# Side-chain swaps in a minibinder against Yarrowia YALI0D26576p

A tyrosine on a strand of the target, YALI0D26576p from Yarrowia, stood out in the binding site: side chains from the strands, a loop and a helix of a 64-residue minibinder converged on it. No binder described here was made or assayed, and all structures and binding outcomes were computed.

Target sequence: MAEQIRTNLVHQHLWSDVVIHQTKLTDLVHGTPPRTLHPDDAEIRSEWLVPARSNDDWTIKQWDECFREAEGVAGKDVDRMLMAIVDNDSTIVYYFVYKGLVKPRKN

Starting binder: PAEIRVEIYPNKSATIKFKDGDREERKEVEEFEDINDLLDIVRDFLEERGVSPSEFENVTLIFR

A model of the two together, with the target as the first chain:
């Protein structure tokens, strides 16, 4: 999956510096888009992506673990990632996911 | 125990499926901007039904 996503980012979406990081938890993809991805972005920034297959079950807790893994590789805070969903027909859909999916108990 | 499954479709719509014994409910989400926006809707759905906030981490997402 990660190689399919890398190829799509480089060749279809024209990303630069796309690298696959093999970790104990999951493969992570890191790269730099050719332009800002969100209207609120002040400048272009590199992004972390999590490969996933369509129809697989994902818990919210598993997503928080992915953020921790990405921060371990990056050596700094990662405030958002992209979920890259690969279908059986090689279609890839990208979703923004921001850190804080599991809210801490306050009361 | 309650089972909460959220089916997510490529057109950025979703179906929230709730099951607690014989009680089954669903809610259609026509359009969301990002996963966090969708999950805010899910949190509201669960709160309306008296589901403990601690169960939120066990919500299951399925990308169709």
């Amino acid at each position: 999956m990660a190689e399919q996503i890398r190829t799509n980012l480089v060749h279809q979406h024209l990303w630069s510096d796309v690298v696959i990081h093999q970790t104990k938890l999951t493969d992570l993809v890191h790269g730099t888009p050719p332009r800002t991805l969100h209207p609120d972005d002040a400048e272009i920034r590199s992004e972390w992506l999590v490969p996933a297959r369509s129809n697989d079950d994902w818990t919210i807790k598993q997503w928080d673990e992915c953020f921790r893994e990405a921060e371990g590789v990056a050596g700094k805070d990662v405030d958002r990632m992209l979920m890259a969903i690969v279908d059986n027909d090689s279609t890839i859909v990208y979703y923004f996911v921001y850190k804080g999916l599991v809210k801490p108990r306050k009361n | 125990p309650a089972e909460i499954r959220v089916e997510i479709y490529p057109n950025k719509s979703a179906t929230i499926k709730f099951k607690d014994g014989d009680r089954e409910e669903r809610k259609e989400v026509e359009e969301f901007e990002d996963i966090n926006d969708l999950l805010d809707i899910v949190r509201d759905f669960l709160e309306e039904r008296g589901v403990s906030p601690s169960e939120f981490e066990n919500v299951t997402l399925i990308f169709r």

Residues below belong to the binder unless marked as the target's. Initially, Ile8, Phe32, Ile35 and Phe63 surrounded that tyrosine, target Tyr95. The binder's fourth strand and the residues just before it made backbone hydrogen bonds along target Asn55 to Lys61, while its first helix lay against target Tyr98 and Leu101. Each candidate was built from and compared with the parent, the best design up to that point.

## p.Tyr9Val/p.Asn36Val

Tyr9 grazed target Tyr95, and Asn36, in the first helix, lay against target Tyr98 and hydrogen-bonded to its backbone. The predicted effect of these swaps on binding, judged against the parent, was a reduction. Val36 only brushed target Leu101, and Ile35 lost target Tyr95 and Val97. Valine has no side-chain amide, so the missing hydrogen bond may have contributed.

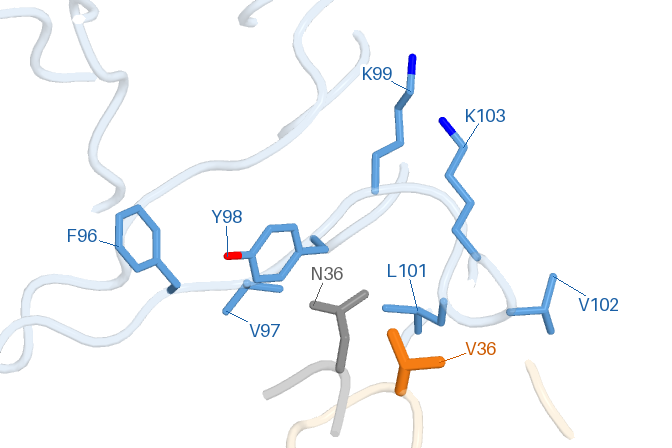
The p.Asn36Val swap, with the old side chain gray, the new one orange, and target residues including Tyr98 and Leu101 blue. The close-ups each come from a single predicted structure, whose polar contacts are dashed; the description keeps to bonds found in a majority of the models.

## p.Lys12Met/p.Phe56Tyr/p.Glu57Lys/p.Arg64Gly

In the second helix, Phe56 touched target Ile60 and Leu101, and Glu57 made backbone bonds with target Ile60 and Lys61. Arg64 hydrogen-bonded to target Asn55, while Lys12 had no stable partner. This variant was predicted to bind much less strongly. Met12 reached target Tyr95, but the other swapped positions largely disengaged and Val59 lost its backbone bond, suggesting that this edge of the interface had loosened.

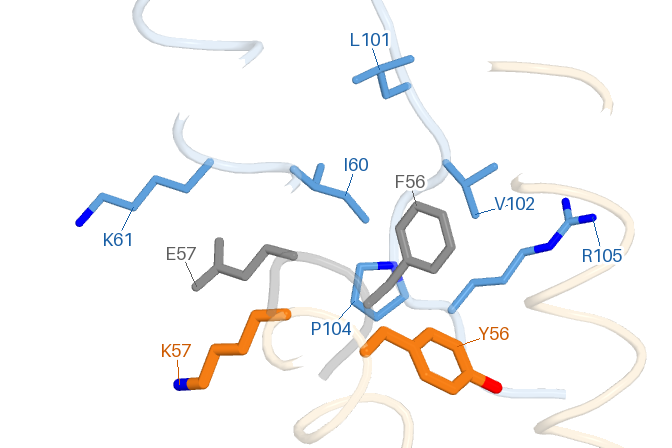
The p.Phe56Tyr/p.Glu57Lys swaps near target Ile60, Lys61 and Leu101.

## p.Tyr9His/p.Asp40Glu/p.Leu61Ile/p.Ile62Leu

On the fourth strand, Leu61 paired with the backbone of target Trp58 and touched target Ile60, while Ile62 met target Asn55 and Asp57. Tyr9 and Asp40 skimmed target Tyr95 and Lys103, respectively. The modelled outcome was a less stable complex. Ile61 reached target Trp58 and Trp63, and His9 hydrogen-bonded to target Tyr95, but Glu57 lost its backbone bonds, which perhaps outweighed those gains.

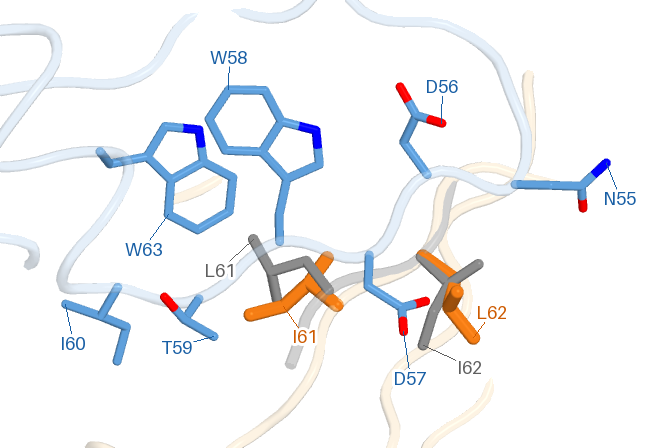
The p.Leu61Ile/p.Ile62Leu swaps beside target Asp57, Trp58 and Trp63.

## p.Val59Phe/p.Leu61Glu

Val59 and Leu61 both rested on target Ile60 and made backbone bonds to target Ile60 and Trp58, respectively. Relative to the parent, the swaps sharply reduced predicted binding. The binder could not be placed reliably, leaving its new contacts unknown. A carboxylate in a nonpolar patch or a bulky ring at position 59 could each have been responsible.

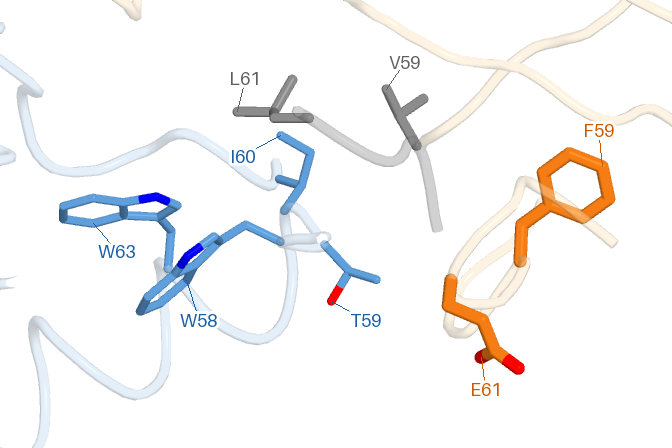
The p.Val59Phe/p.Leu61Glu variant laid onto the parent's pose, near target Trp58, Ile60 and Trp63.

## p.Pro10Val/p.Val59Leu

Both positions lay in loops, with Pro10 grazing target Tyr95 and Val59 bonded to the backbone of target Ile60. The computed effect on binding was a reduction. Val10 reached target Val93 and Leu59 still touched target Ile60, but positions 57 and 59 lost their backbone bonds. Added nonpolar contact apparently did not make up for the lost pairing.

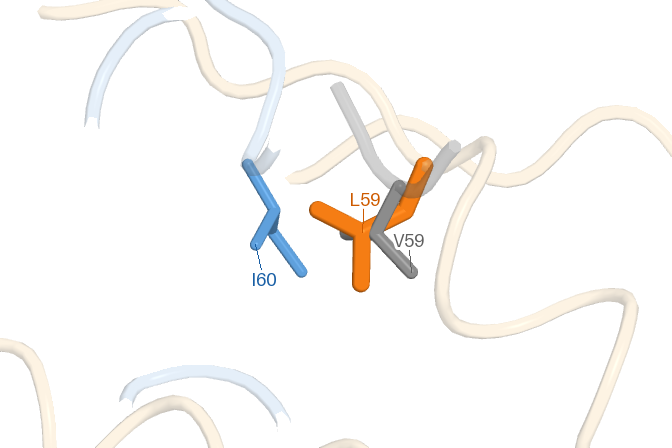
The p.Val59Leu swap next to target Ile60.

## p.Ile4Val/p.Arg43Met

Arg43, in the first helix, hydrogen-bonded to the backbone of target Leu101 and sat near the like charge of target Lys103. Ile4 made no lasting contact. The variant probably bound less strongly, according to the prediction. Met43 settled on target Val102, and Ile35, Leu61 and Phe63 reached target Trp63. Losing the arginine's hydrogen bond and the Glu57 backbone bonds may have cost more than removing the repulsion saved.

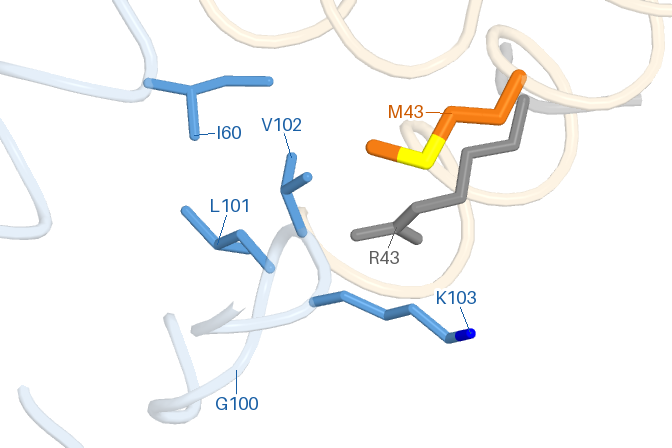
The p.Arg43Met swap near target Leu101, Val102 and Lys103.

## p.Lys12Met/p.Arg43Met/p.Glu57Asp/p.Leu61Tyr

Leu61 touched target Ile60, Glu57 bonded to target Ile60 and Lys61, Arg43 met target Leu101 and Lys103, and Lys12 lacked a regular partner. The predicted outcome was a more stable complex, and this candidate became the parent.

Tyr61 kept the strand pairing and lay against target Trp58 and Trp63. Met12 covered target Tyr95, Met43 met target Val102 and Arg105, and Asp44 formed a salt bridge with that arginine. Ile35 and Leu39 also reached target Trp63, although positions 57 and 59 gave up their backbone bonds. An aromatic ring plausibly suited the tryptophans, but no swap was isolated, and both methionines had already appeared in candidates that fared worse.

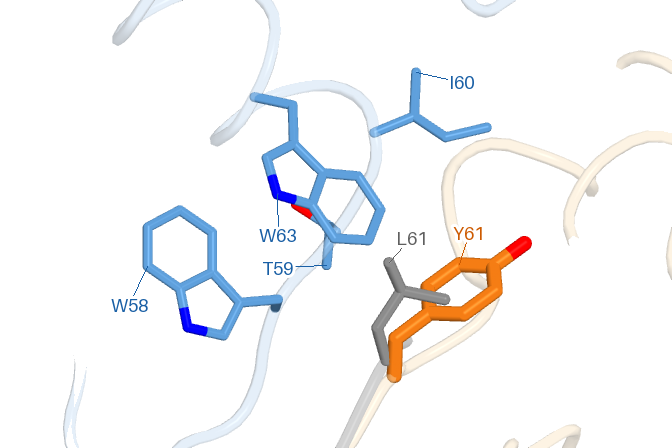
The p.Leu61Tyr swap beside target Trp58, Ile60 and Trp63.

## p.Asp34Glu/p.Asn36Ser/p.Phe56Ile/p.Phe63Tyr

In the new parent, Phe63 occupied a pocket formed by target Trp58, Trp63, Met83, Ile85 and Tyr95. Asp34 touched target Phe96 and Tyr98, Asn36 bonded to the latter, and Phe56 brushed target Ile60 and Arg105. These swaps greatly reduced computed binding, and no dependable arrangement emerged. A hydroxyl in the nonpolar pocket and a shorter hydrogen-bonding group at position 36 were both possible causes.

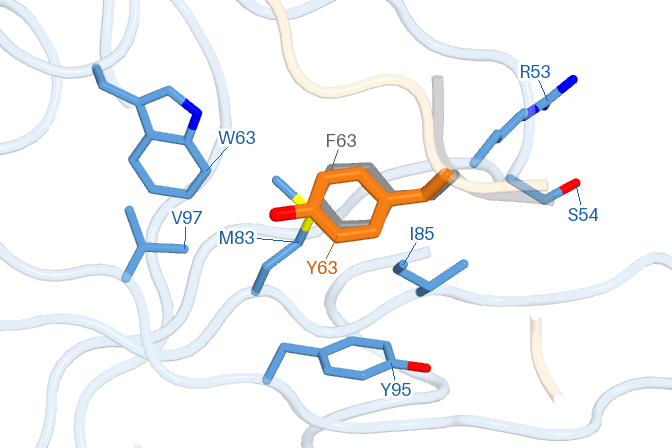
The p.Phe63Tyr swap with target Trp63, Met83, Ile85 and Tyr95.

## p.Leu39Met/p.Phe63His

Leu39 extended from the first helix to target Ile60, Trp63 and Leu101, while Phe63 filled the pocket. The predicted effect on binding was a large reduction, with the binder's position left uncertain. Histidine is smaller and more polar than phenylalanine and may have matched the pocket poorly, though Met39 could have contributed.

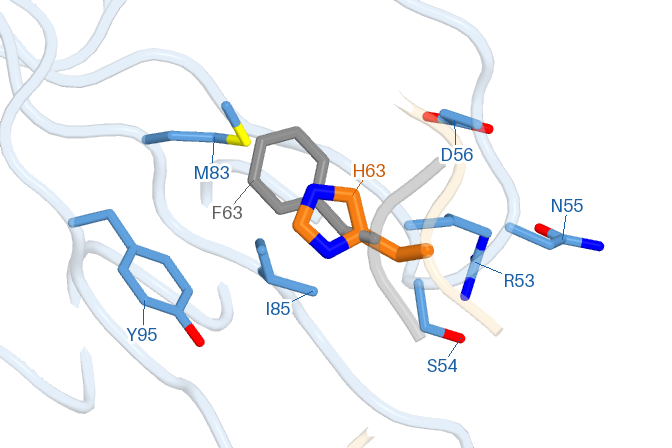
The p.Phe63His swap near target Met83, Ile85 and Tyr95.

## p.Met43Ile/p.Phe63Tyr

Met43 rested on target Val102 and Arg105, and Phe63 sat in the pocket. This variant was expected to bind far less strongly. Tyr63 retained the pocket contacts, whereas Ile43 disengaged and the Asp44 salt bridge disappeared. The cost may have come from a β-branched residue in the helix, from burying a hydroxyl, or from both.

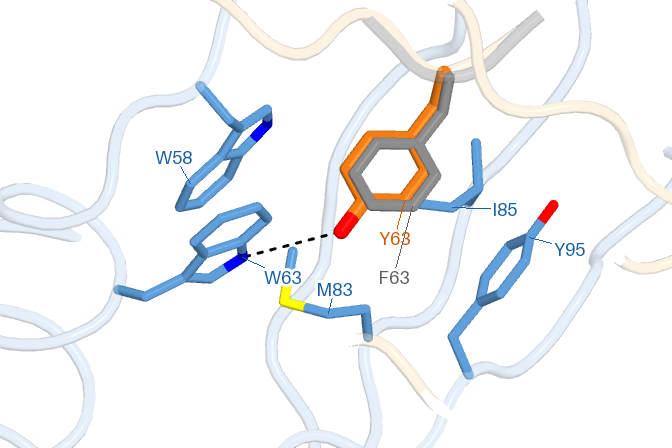
The p.Phe63Tyr swap among target Trp58, Trp63, Met83, Ile85 and Tyr95.

## p.Asn36Met/p.Tyr61Ser

Asn36 bonded to the backbone of target Tyr98, and Tyr61 lay against target Trp58 and Trp63. The computed outcome was a greatly destabilized complex with no trustworthy geometry. Methionine cannot reproduce the amide's hydrogen bond and serine offers little surface to tryptophan, so separate anchors were probably weakened together.

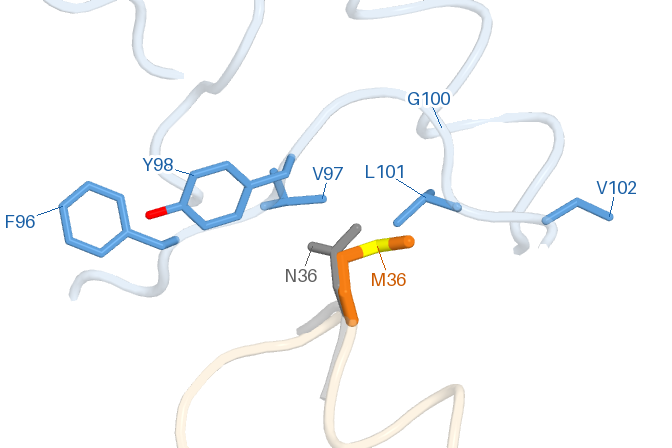
The p.Asn36Met swap, with the variant laid onto the parent's pose, near target Tyr98 and Leu101.

## p.Tyr61Leu/p.Phe63Trp

Tyr61 and Phe63 shared target Trp58 and Trp63 from the same face of the fourth strand. Relative to the parent, replacing them severely reduced predicted binding, and no clear binding mode remained. Tryptophan may have been too large for the pocket, while the return to leucine removed the neighbouring ring.

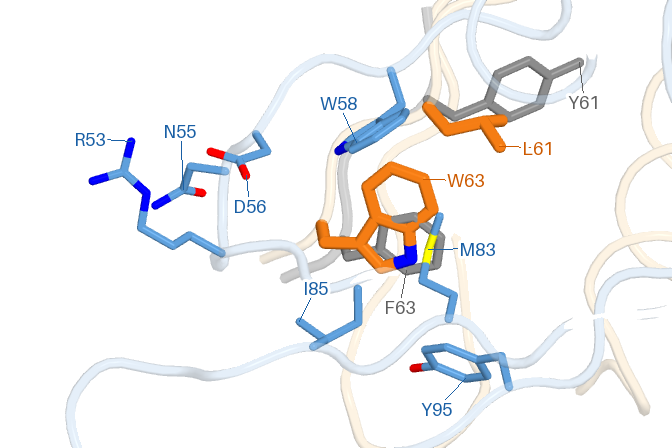
The p.Tyr61Leu/p.Phe63Trp swaps near target Trp58, Met83, Ile85 and Tyr95.

## p.Asp34Leu/p.Asp40Glu

The loop residue Asp34 touched target Phe96 and Tyr98, and Asp40, in the first helix, formed a salt bridge with target Lys103. The modelled effect on binding was a reduction. Leu34 kept the same neighbours and Glu33 gained a hydrogen bond to target His38, but Glu40 only skimmed target Val102 and Pro104. The longer side chain may have carried its charge out of position.

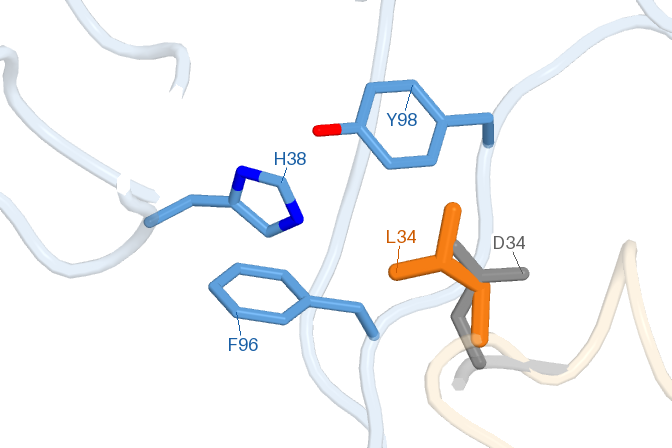
The p.Asp34Leu swap beside target His38, Phe96 and Tyr98.

## p.Asp57Pro/p.Phe63Ala

Binder Asp57 lightly touched target Thr59 and Ile60, while Phe63 spanned the pocket. The variant was predicted to bind much less strongly. Pro57 met target Val102, and Ala63 kept its backbone bond but reached only target Ile85 within the pocket. Ile35, Leu39 and Tyr61 all lost target Trp63, suggesting that the phenyl ring had supported the surrounding packing.

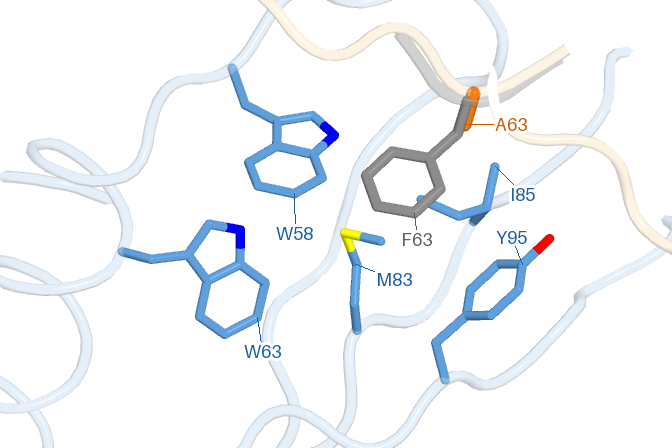
The p.Phe63Ala swap among target Trp58, Trp63, Met83, Ile85 and Tyr95.

## p.Ala2Pro/p.Leu39Val

Leu39 contacted target Ile60, Trp63 and Leu101, whereas Ala2, in the opening loop, had no persistent partner. The predicted outcome was a more stable complex, and both swaps were carried forward. Val39 kept target Ile60 and Leu101 but lost the tryptophan, Asn36 gained target Leu101, and Pro2 remained unengaged. The smaller valine might have let the helix settle, or proline might have stiffened the loop, but the contacts did not clearly explain the gain.

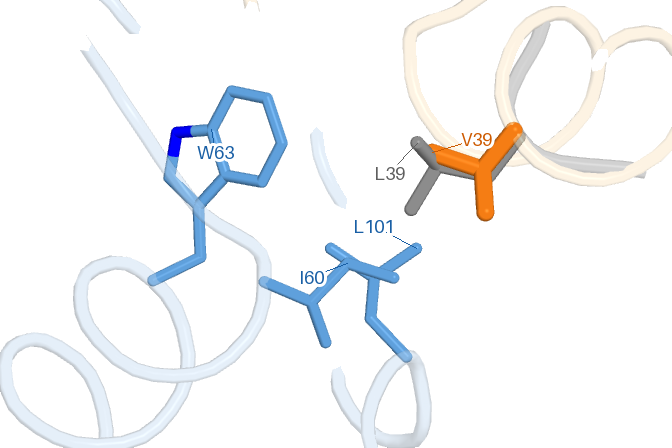
The p.Leu39Val swap near target Ile60, Trp63 and Leu101.

## p.Asp34Tyr/p.Thr60Phe/p.Phe63Tyr/p.Arg64Ala

Asp34 lay on target Phe96 and Tyr98, Thr60 on target Asp57, and Phe63 in the pocket, while Arg64 bonded to target Asn55. Against the updated parent, these swaps markedly reduced computed binding and left no credible placement. Tyr63 was again a suspect, although added bulk elsewhere and removal of the arginine confounded the comparison.

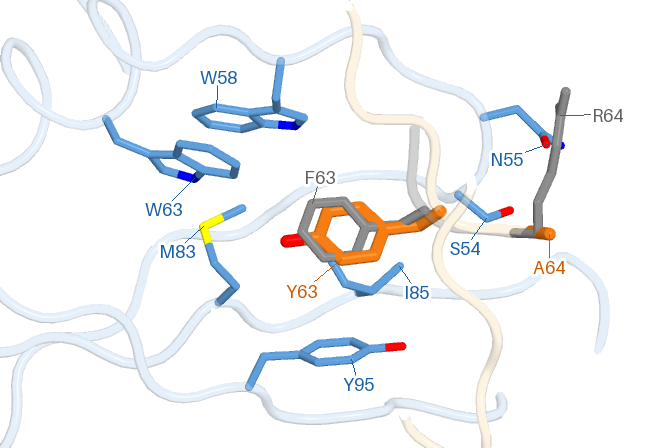
The p.Phe63Tyr/p.Arg64Ala swaps, with the variant laid onto the parent's pose, near target Asn55, Met83 and Tyr95.

## p.Tyr9Lys/p.Phe63Arg

Tyr9 made a backbone hydrogen bond to target Tyr95, which also lined the pocket around Phe63. The predicted effect on binding was a large reduction, and the complex could not be modelled with confidence. Placing a charged group among nonpolar side chains was a likely penalty.

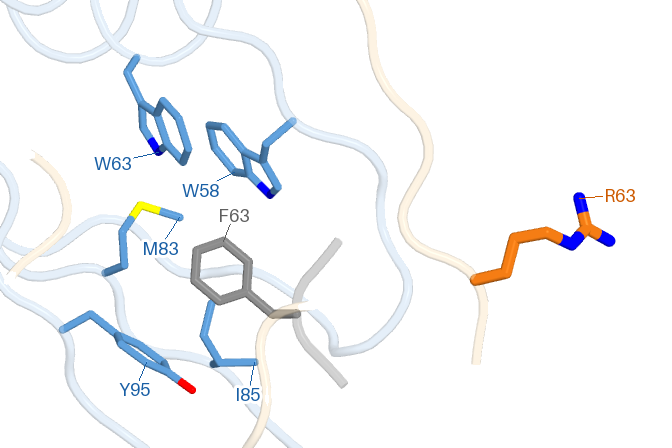
The p.Phe63Arg swap, with the variant laid onto the parent's pose, among target Trp58, Trp63, Met83 and Tyr95.

## p.Ile4Val/p.Phe18Tyr/p.Asp57Glu/p.Ile62Val

Ile62 touched target Asn55, binder Asp57 grazed target Thr59, and neither Ile4 nor Phe18 consistently met the target. This variant was expected to bind about as strongly as the parent, which was retained. Val62 touched target Asn55 and Asp57, Glu57 stayed marginal, and the others remained unengaged. Conservative swaps at these peripheral positions seemed to be tolerated.

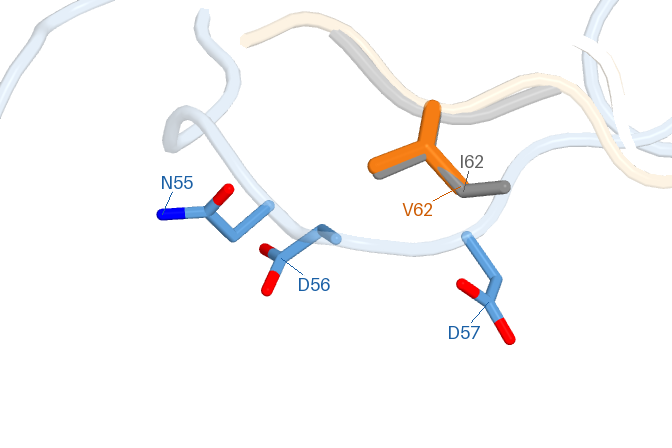
The p.Ile62Val swap beside target Asn55, Asp56 and Asp57.

## p.Asn36Thr/p.Phe63Ala

Asn36 bonded to target Tyr98 and touched target Leu101, while Phe63 filled the pocket. The modelled outcome was a far less stable complex. Thr36 preserved the asparagine's contacts, but Arg5 lost its salt bridge to target Asp57. Ala63 made backbone bonds with target Asn55 and Asp56 yet packed only against target Ile85, making the emptied pocket the likeliest explanation.

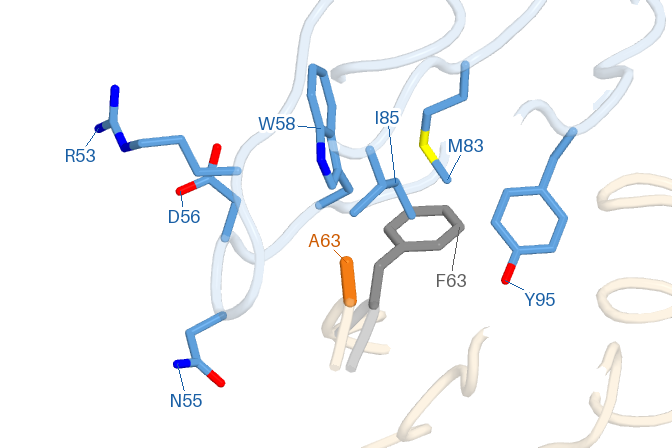
The p.Phe63Ala swap near target Asn55, Asp56, Ile85 and Tyr95.

## The resulting binder

Best design overall: PPEIRVEIYPNMSATIKFKDGDREERKEVEEFEDINDLVDIVMDFLEERGVSPSEFDNVTYIFR

This design carried p.Ala2Pro/p.Lys12Met/p.Leu39Val/p.Arg43Met/p.Glu57Asp/p.Leu61Tyr. Its predicted binding was far better than that of the starting binder, and its interface was modelled with confidence.

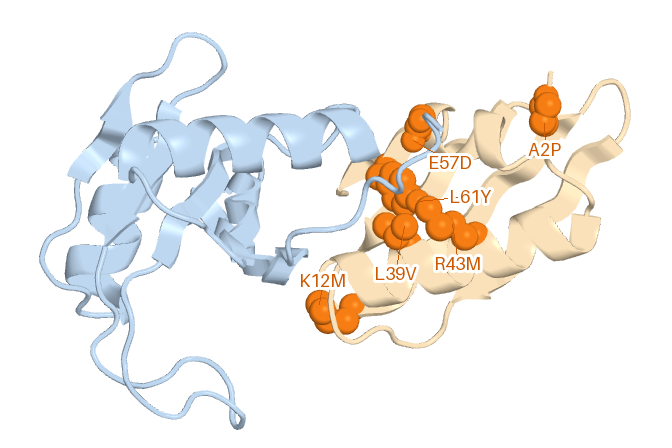
The whole final complex, with the target pale blue, the binder pale orange, and side chains that differ from the start as orange spheres.

## What the target wants from a binder

The predictions favored a binder strand paired with the backbone of target Asn55 and Trp58, presenting Tyr61 to the target's tryptophans and Phe63 to the adjoining nonpolar pocket. Every candidate with a smaller, larger, more polar or charged residue at position 63 fared far worse, as did those with serine or glutamate at position 61, although each carried other swaps too.

Around the first helix, the predictions favored a compact hydrogen-bonding residue such as Asn36 facing the backbone of target Tyr98, with aliphatic Ile35 against target Trp63 and Val97, and Val39 against target Ile60 and Leu101. Nonpolar Ile8, Met12 and Phe32 helped enclose target Tyr95, while Arg5 and Arg64 supplied polar partners for target Asp57 and Asn55. Conservative changes appeared acceptable at the periphery. The changes to avoid were those that removed the hydrogen bond at position 36, emptied or crowded the aromatic pocket, or put a charge inside it.